Researcher: A lone tryptophan ends the chain of our target, small ribosomal subunit protein uS8c, and lies in the site chosen for an 85-residue minibinder.

The target is: MINDTIADMLTRLRNAHLANKPSVVLRATRVTRNIAQLLFQEGFLSNIEPEANGMFEVSLKSSVKTFQRVSTPGVRMYVNHKELPRVLNGMGVAIISTSQGIMTEKKARALGIGGEVLCYLW

The starting binder is: PFNFLDLLKAMNEVLEKYPDPKEAKKELEKAFKKYFKEAKKNPKLYPDFGGVDYKKADDKELKKAEKKESKVVLEVMAEYRREHQ

Here is the predicted structure of the unmutated complex.
Amino acid sequence: MINDTIADMLTRLRNAHLANKPSVVLRATRVTRNIAQLLFQEGFLSNIEPEANGMFEVSLKSSVKTFQRVSTPGVRMYVNHKELPRVLNGMGVAIISTSQGIMTEKKARALGIGGEVLCYLW
Amino acid sequence: PFNFLDLLKAMNEVLEKYPDPKEAKKELEKAFKKYFKEAKKNPKLYPDFGGVDYKKADDKELKKAEKKESKVVLEVMAEYRREHQ
């Protein structure tokens, strides 16, 4: 399930950060790997290891302070393109699930589309 | 009601309006307090934030979370400025 999987991913990322761990093991699904690749491209991860046994390891950059889930199975948060959030004036990122895929708020804004706000990082 | 998107907008506005970290921290704490008030009224409708159990948290725990999260935002900003100065 996309929301339960994202919640697990964000919890593991946040817990690793709070424990000052340089890396964290995540459940490997199409969604978590896509989000990990996006976070890597946006500079929040320094490395992504190959999948093994349904899991994969990612390396966190020390600059990441917060992983905040927004949408949950019980509380969905949808925004149109005019309401797309900026995170700390661009210092962070919002991950949006759109009709065209999972992307950052910056890309969704450029495409003029909205979607479900999955999480924020700063 | 004041939701998480409203909180983000308020945080952006505080960081733009208050260059002094001490003033920014106080204004961030006000925004987080407003968010936690609404979250405590309807815990099922608000995403977890700040490590707070909205059903059980007393005012002391909420105030601690408000201060902690405000400090985190300022740390993010300070690190960003060092890397982009």

How do they meet?

Modeller: That tryptophan, W122, sits on a strand, contacted by binder F4, M11, F49 and V76. The binder's helices 1 and 3 also reach the target loop containing L88 and N89. All structures and binding effects here are computed, and none is measured.

Researcher: What happens with L8R and N12S in helix 1, plus E79L and Y80T in helix 3?

Modeller: The predicted effect is strongly negative, with no reliable binding mode. Binder L8 had rested on target P85 and Y120, N12 had hydrogen-bonded to the target loop's backbone, and Y80 had covered target M91, while E79 was peripheral. A charge in a nonpolar patch and shorter side chains could both hurt, but their effects cannot be separated.

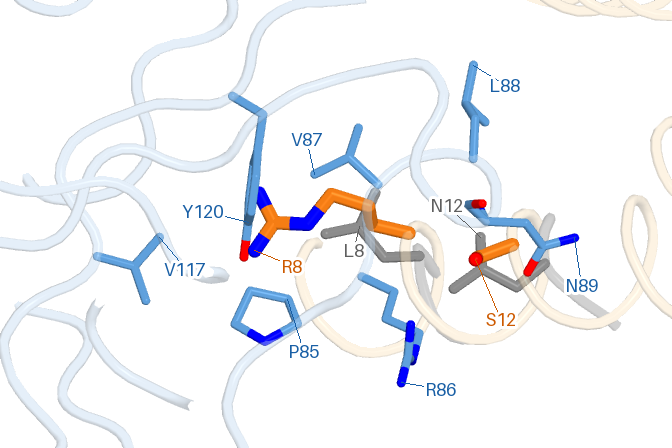
L8R and N12S, overlaid on the earlier pose near target P85, N89 and Y120, with old side chains gray, new ones orange and target residues blue. Dashes in these pictures mark polar contacts in a single prediction; the text goes by what most predictions agree on, which may be fewer bonds.

Researcher: And Y80L alone?

Modeller: It is expected to reduce affinity, so the starting design remains the running best. Leucine still meets target M91, but binder E16 loses target N89. An aromatic ring may suit the methionine better.

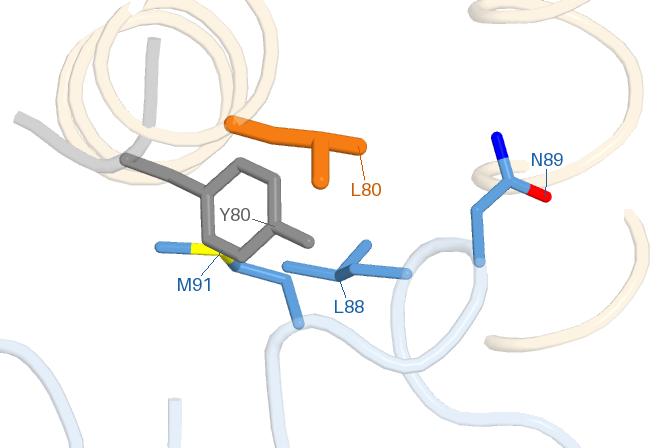
Y80L beside target L88, N89 and M91.

Researcher: What about F4Q in helix 1?

Modeller: This mutation is predicted to stabilize the complex and is kept. Phenylalanine lay against target Q68, V70, Y120 and W122; glutamine retains V70 and hydrogen-bonds to its backbone. Neighbouring contacts shift too, with binder L8 gaining target V87 and binder L5 trading target P85 for V117. Accessible backbone here may favor a polar partner.

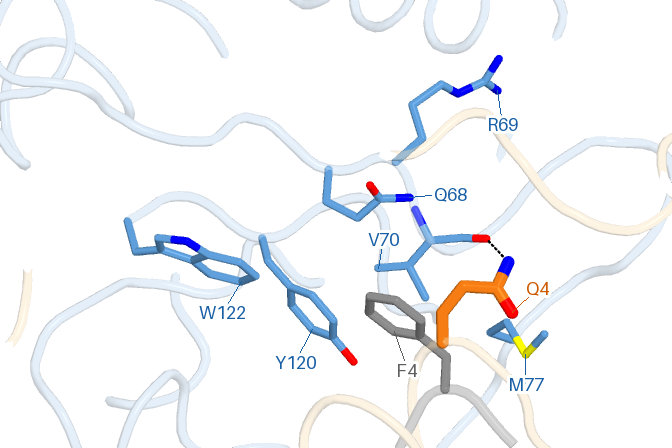
F4Q among target Q68, V70, Y120 and W122.

Researcher: On that background, what do L5I in helix 1 and M77R in helix 3 do?

Modeller: Their predicted effect is positive, and both carry forward. Binder I5 keeps the target's own M77 but drops V117. Binder R77 lies against target M91 as methionine did, and binder V76 now joins it. These small shifts do not clearly explain the gain.

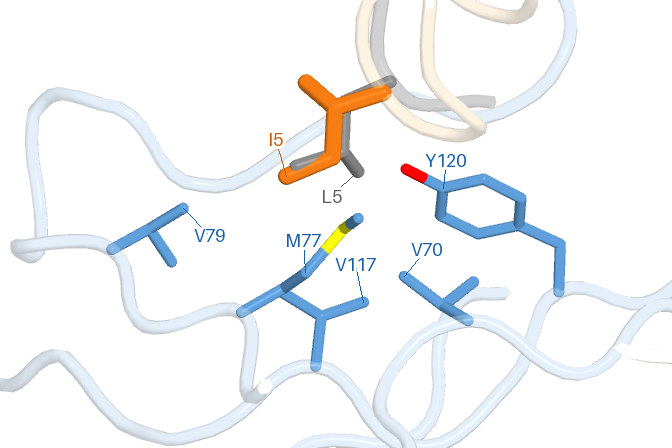
L5I near target M77, V79 and V117.

Researcher: Suppose we combine Q4F, the loop mutation P47A, and V76A and E79R in helix 3.

Modeller: That variant is predicted to destabilize the complex greatly. F4 regains the target's aromatic residues, but A47 largely lets go of target R69 and T72. Binder V76 had touched target K65, L88, M91 and W122, whereas alanine reaches only W122. R79 exchanges a salt bridge with target K65 for a hydrogen bond to the S63 backbone. Any of these may contribute.

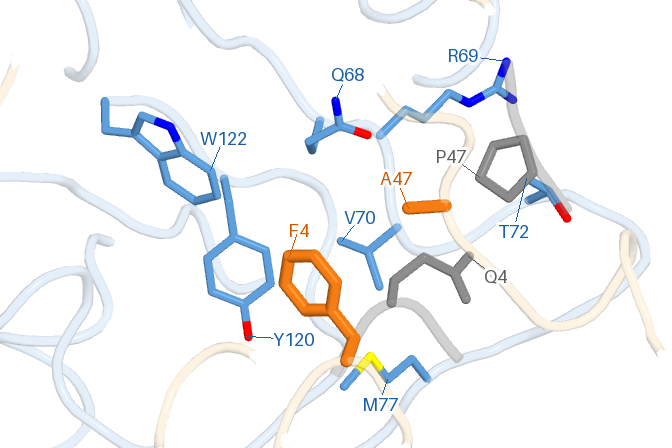
Q4F and P47A near target R69, V70, T72 and Y120.

Researcher: How does V73W in helix 3 fare?

Modeller: It is expected to reduce affinity sharply. Tryptophan touches target L88 and W122 just as valine did, but binder M11 loses L88, and binder N12 loses its hydrogen bonds with target N89. The bulky ring probably crowds helix 1 away from the target loop.

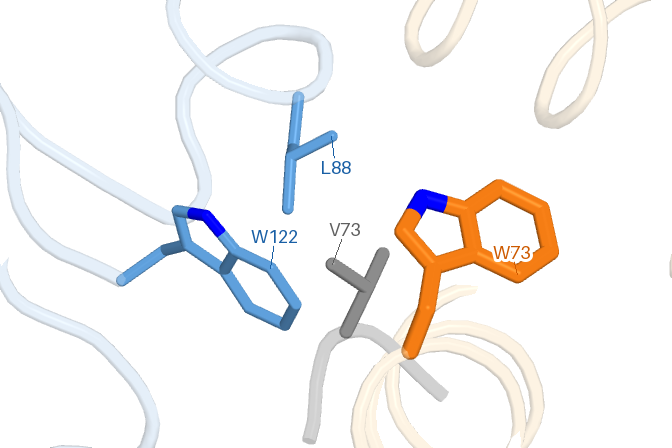
V73W beside target L88 and W122.

Researcher: And G50Y, in the binder's loop?

Modeller: The predicted effect is negative. Glycine only grazed target R14, while tyrosine reaches H17, L18 and T66, but binder Q4 loses target V70. The added surface may not repay that loss, or the loop may need glycine's flexibility.

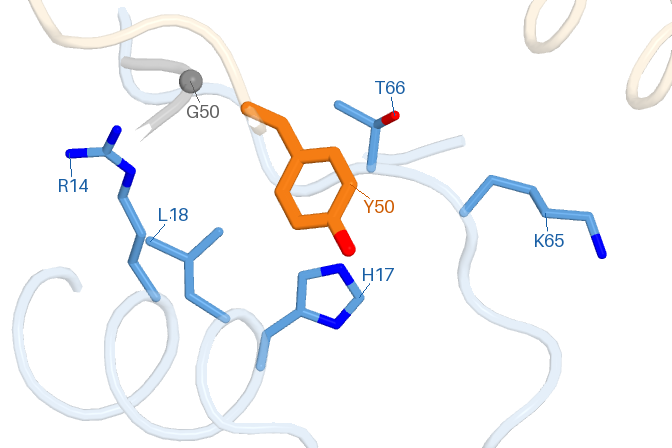
G50Y near target R14, H17, L18 and T66.

Researcher: What of N3D near the binder's N-terminus, L7Y in helix 1, and E69L and E79Q in helix 3?

Modeller: Together they are predicted to destabilize the complex substantially. Y7 gains a hydrogen bond to target Q68, but D3 leaves target M77, L69 finds no lasting partner, and neutral Q79 gives up the salt bridge to target K65. Binder M11 also loses target W122. The losses seem to outweigh the new bond.

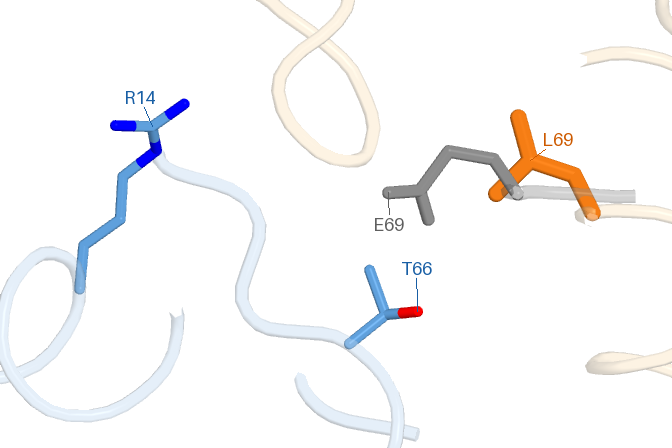
E69L near target R14 and T66.

Researcher: What does the loop mutation F49A do?

Modeller: It is expected to reduce affinity. The ring lay against target Q68 and W122, whereas alanine merely brushes R14 and Q68. A methyl group is apparently too small to cover this side of the tryptophan.

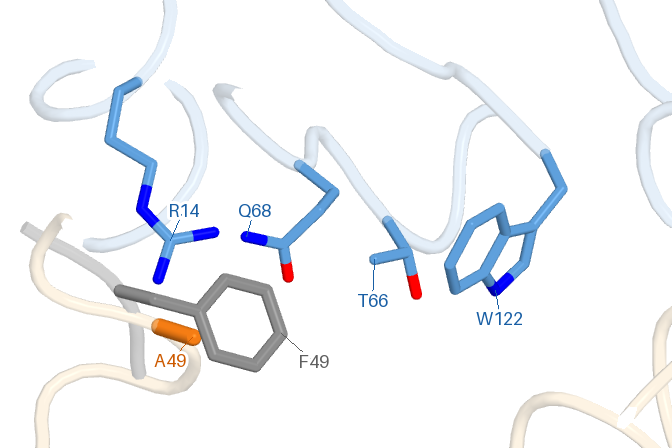
F49A near target R14, Q68 and W122.

Researcher: Consider M11F in helix 1, L45I and F49I in the loop, and R77P in helix 3.

Modeller: The predicted effect is severely negative, and the binder cannot be placed with confidence. The replaced residues had contacted target L88, W122, V75, Q68 and M91. Proline may disrupt helix 3, and reshaping two side chains around W122 may spoil the fit, though neither cause is isolated.

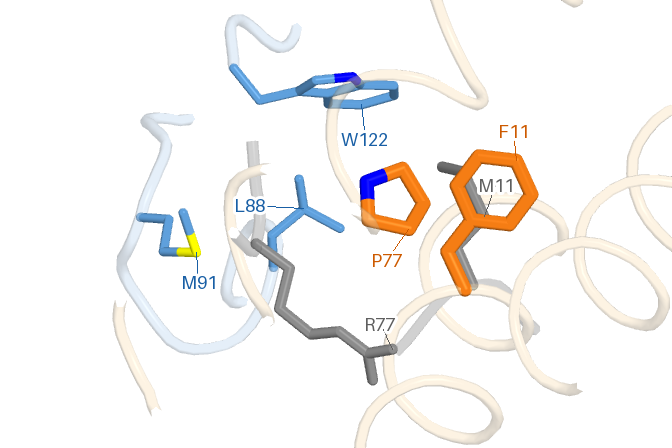
M11F and R77P with target L88, M91 and W122.

Researcher: How about the loop mutations L45F, D48T and K56G, with V72K in helix 3?

Modeller: This variant is expected to enhance affinity and becomes the running best. Binder D48 had no stable partner, but T48 touches target R14 and hydrogen-bonds through its backbone to Q68. K72 keeps valine's contact with target K65 and adds a hydrogen bond to its backbone. F45 stays on target V75, and position 56 stays out of contact. The new polar contacts may help, but no single mutation can take the credit.

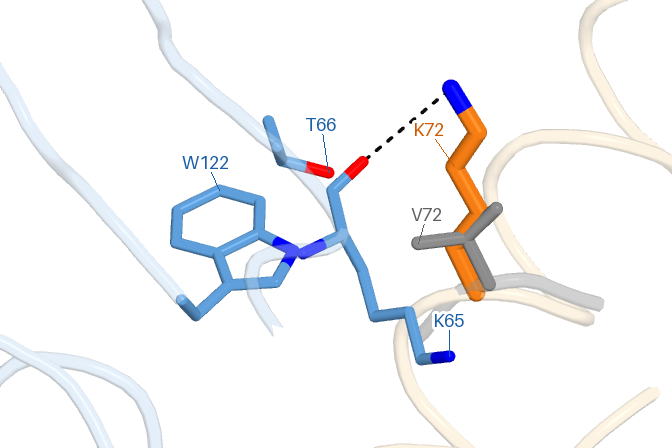
V72K beside target K65, T66 and W122.

Researcher: And M11L in helix 1?

Modeller: It is predicted to stabilize the complex, so it joins the running best. Leucine keeps methionine's contacts with target L88 and W122. Binder Q4 gains a hydrogen bond to target Y120 and I5 reaches target P85, although binder F45 and P47 lose contacts. The shorter, less flexible side chain may seat helix 1 better.

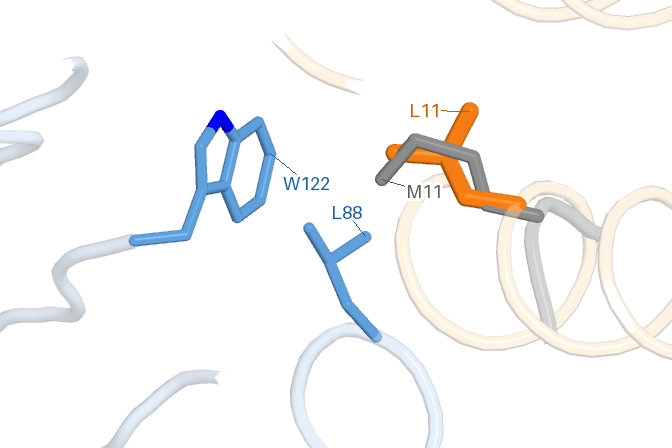
M11L beside target L88 and W122.

Researcher: What follows from N12T with E79R?

Modeller: The pair is expected to reduce affinity greatly. Binder N12 hydrogen-bonded to the backbone of target R86, L88 and N89; threonine keeps only the bond to L88. R79 again swaps the salt bridge with target K65 for a bond to S63. Losing the amide, which both donates and accepts hydrogen bonds, and placing a positive charge near lysine are both plausible costs.

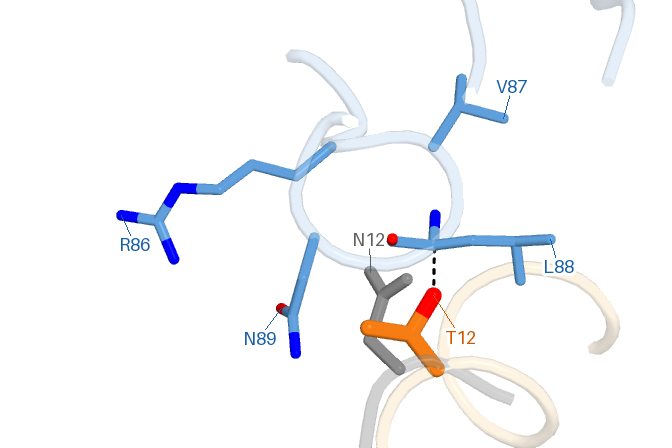
N12T beside target R86, L88 and N89.

Researcher: Take N12L and L15V in helix 1, with K72L and E75R in helix 3.

Modeller: Their predicted effect is strongly negative, leaving no trustworthy pose. L12 cannot make asparagine's side-chain hydrogen bonds, and V15 may fall short of target L88. Binder K72 and E75 had both touched target K65, which R75 could repel. These are inferences from the old contacts only.

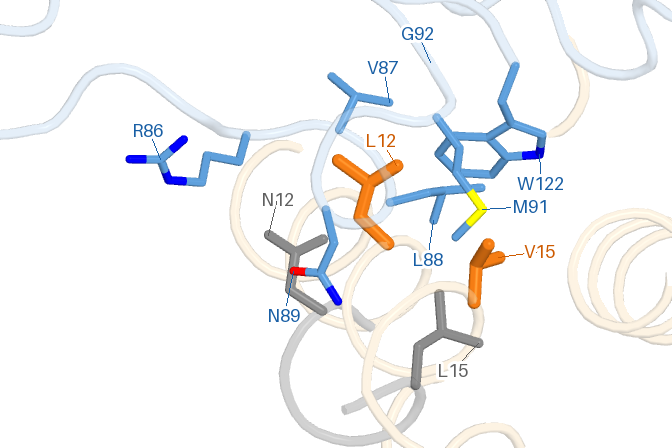
N12L and L15V, overlaid on the earlier pose near target R86, L88 and N89.

Researcher: What about L8Y in helix 1 with F49H in the loop?

Modeller: They are predicted to destabilize the complex severely, and no convincing arrangement emerges. Binder L8 sat among target P85, V87, Y120 and W122, with F49 sharing the last two. Tyrosine may be too large for that pocket, and histidine too polar for the neighbouring patch.

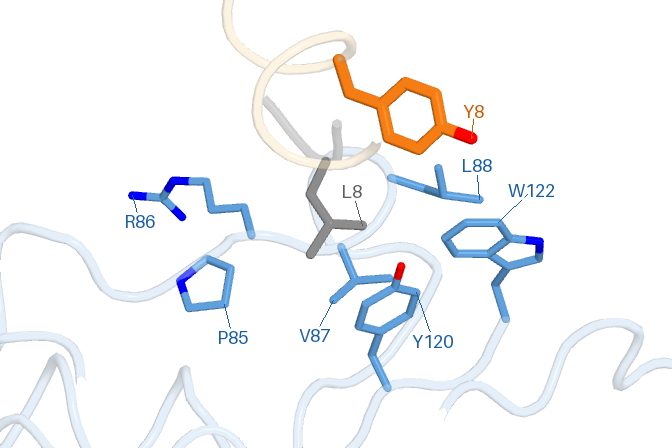
L8Y, overlaid on the earlier pose among target P85, V87, Y120 and W122.

Researcher: And L15Q alone, in helix 1?

Modeller: This mutation is expected to reduce affinity by a wide margin. Leucine pressed against target L88, whereas glutamine only skims L88, N89 and M91. Binder Q4 also loses packing on target Y120, and binder Y46 leaves target R69 and T72. L88 appears to need a nonpolar partner here.

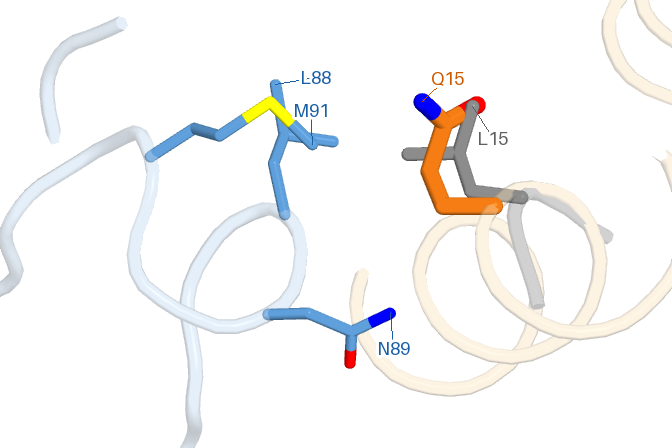
L15Q near target L88, N89 and M91.

Researcher: What does K44R do in the binder's loop?

Modeller: Its predicted effect is negative, so the running best stands. Either side chain hardly reaches target V75. Binder F45 and P47 regain contacts, but Y46 loses target R69 and T72, and G50 loses its backbone hydrogen bond to target Q68. The cost is probably indirect, through a rearranged loop.

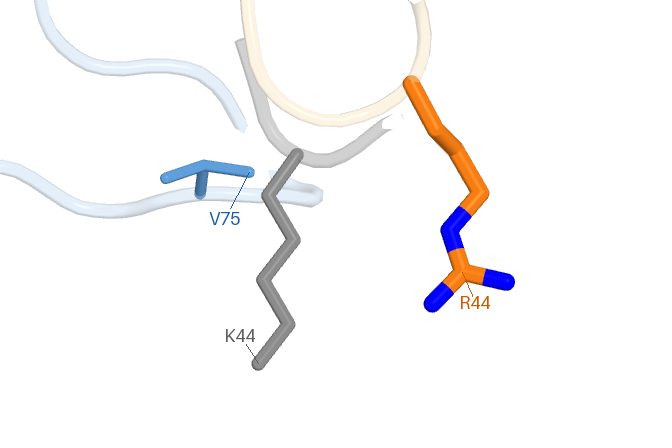
K44R near target V75.

Researcher: Which design is best overall?

Modeller: The one carrying F4Q, L5I, M11L, L45F, D48T, K56G, V72K and M77R. Together these are expected to enhance affinity greatly over the start, and the interface is modelled with confidence.

Its sequence is: PFNQIDLLKALNEVLEKYPDPKEAKKELEKAFKKYFKEAKKNPKFYPTFGGVDYKGADDKELKKAEKKESKKVLEVRAEYRREHQ

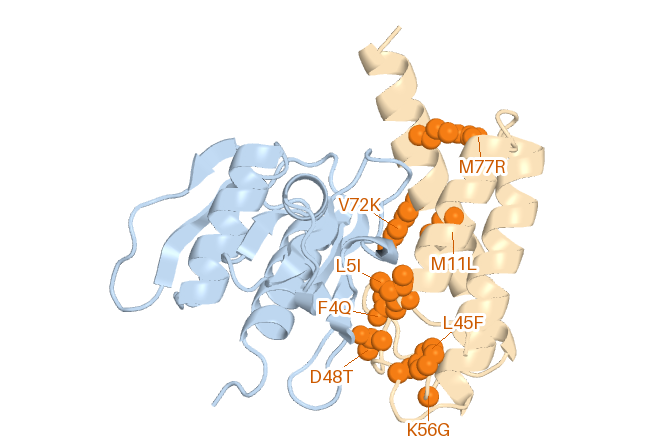
The whole final complex, with the target pale blue, the binder pale orange and side chains that differ from the start as orange spheres.

Researcher: So what does this target want from a binder?

Modeller: The predictions favor a closely fitted nonpolar core around target L88 and W122: leucines at binder positions 8, 11 and 15, valines at 73 and 76, and phenylalanine at 49, with Y80 against target M91. Around that core they favor polar partners: N12 for the target loop's backbone, Q4 beside target V70 and Y120, and acidic E79 opposite target K65. Support for positions 8, 12, 76 and 79 is less direct, since they change only alongside others.

They disfavor extra bulk at 73 or 50, a polar residue at 15, a small one at 49, and variants that give up the N12 hydrogen bonds or the salt bridge. Even a conservative swap at the edge can reduce predicted affinity, so each mutation should be judged by what happens to its neighbours' contacts as well as its own.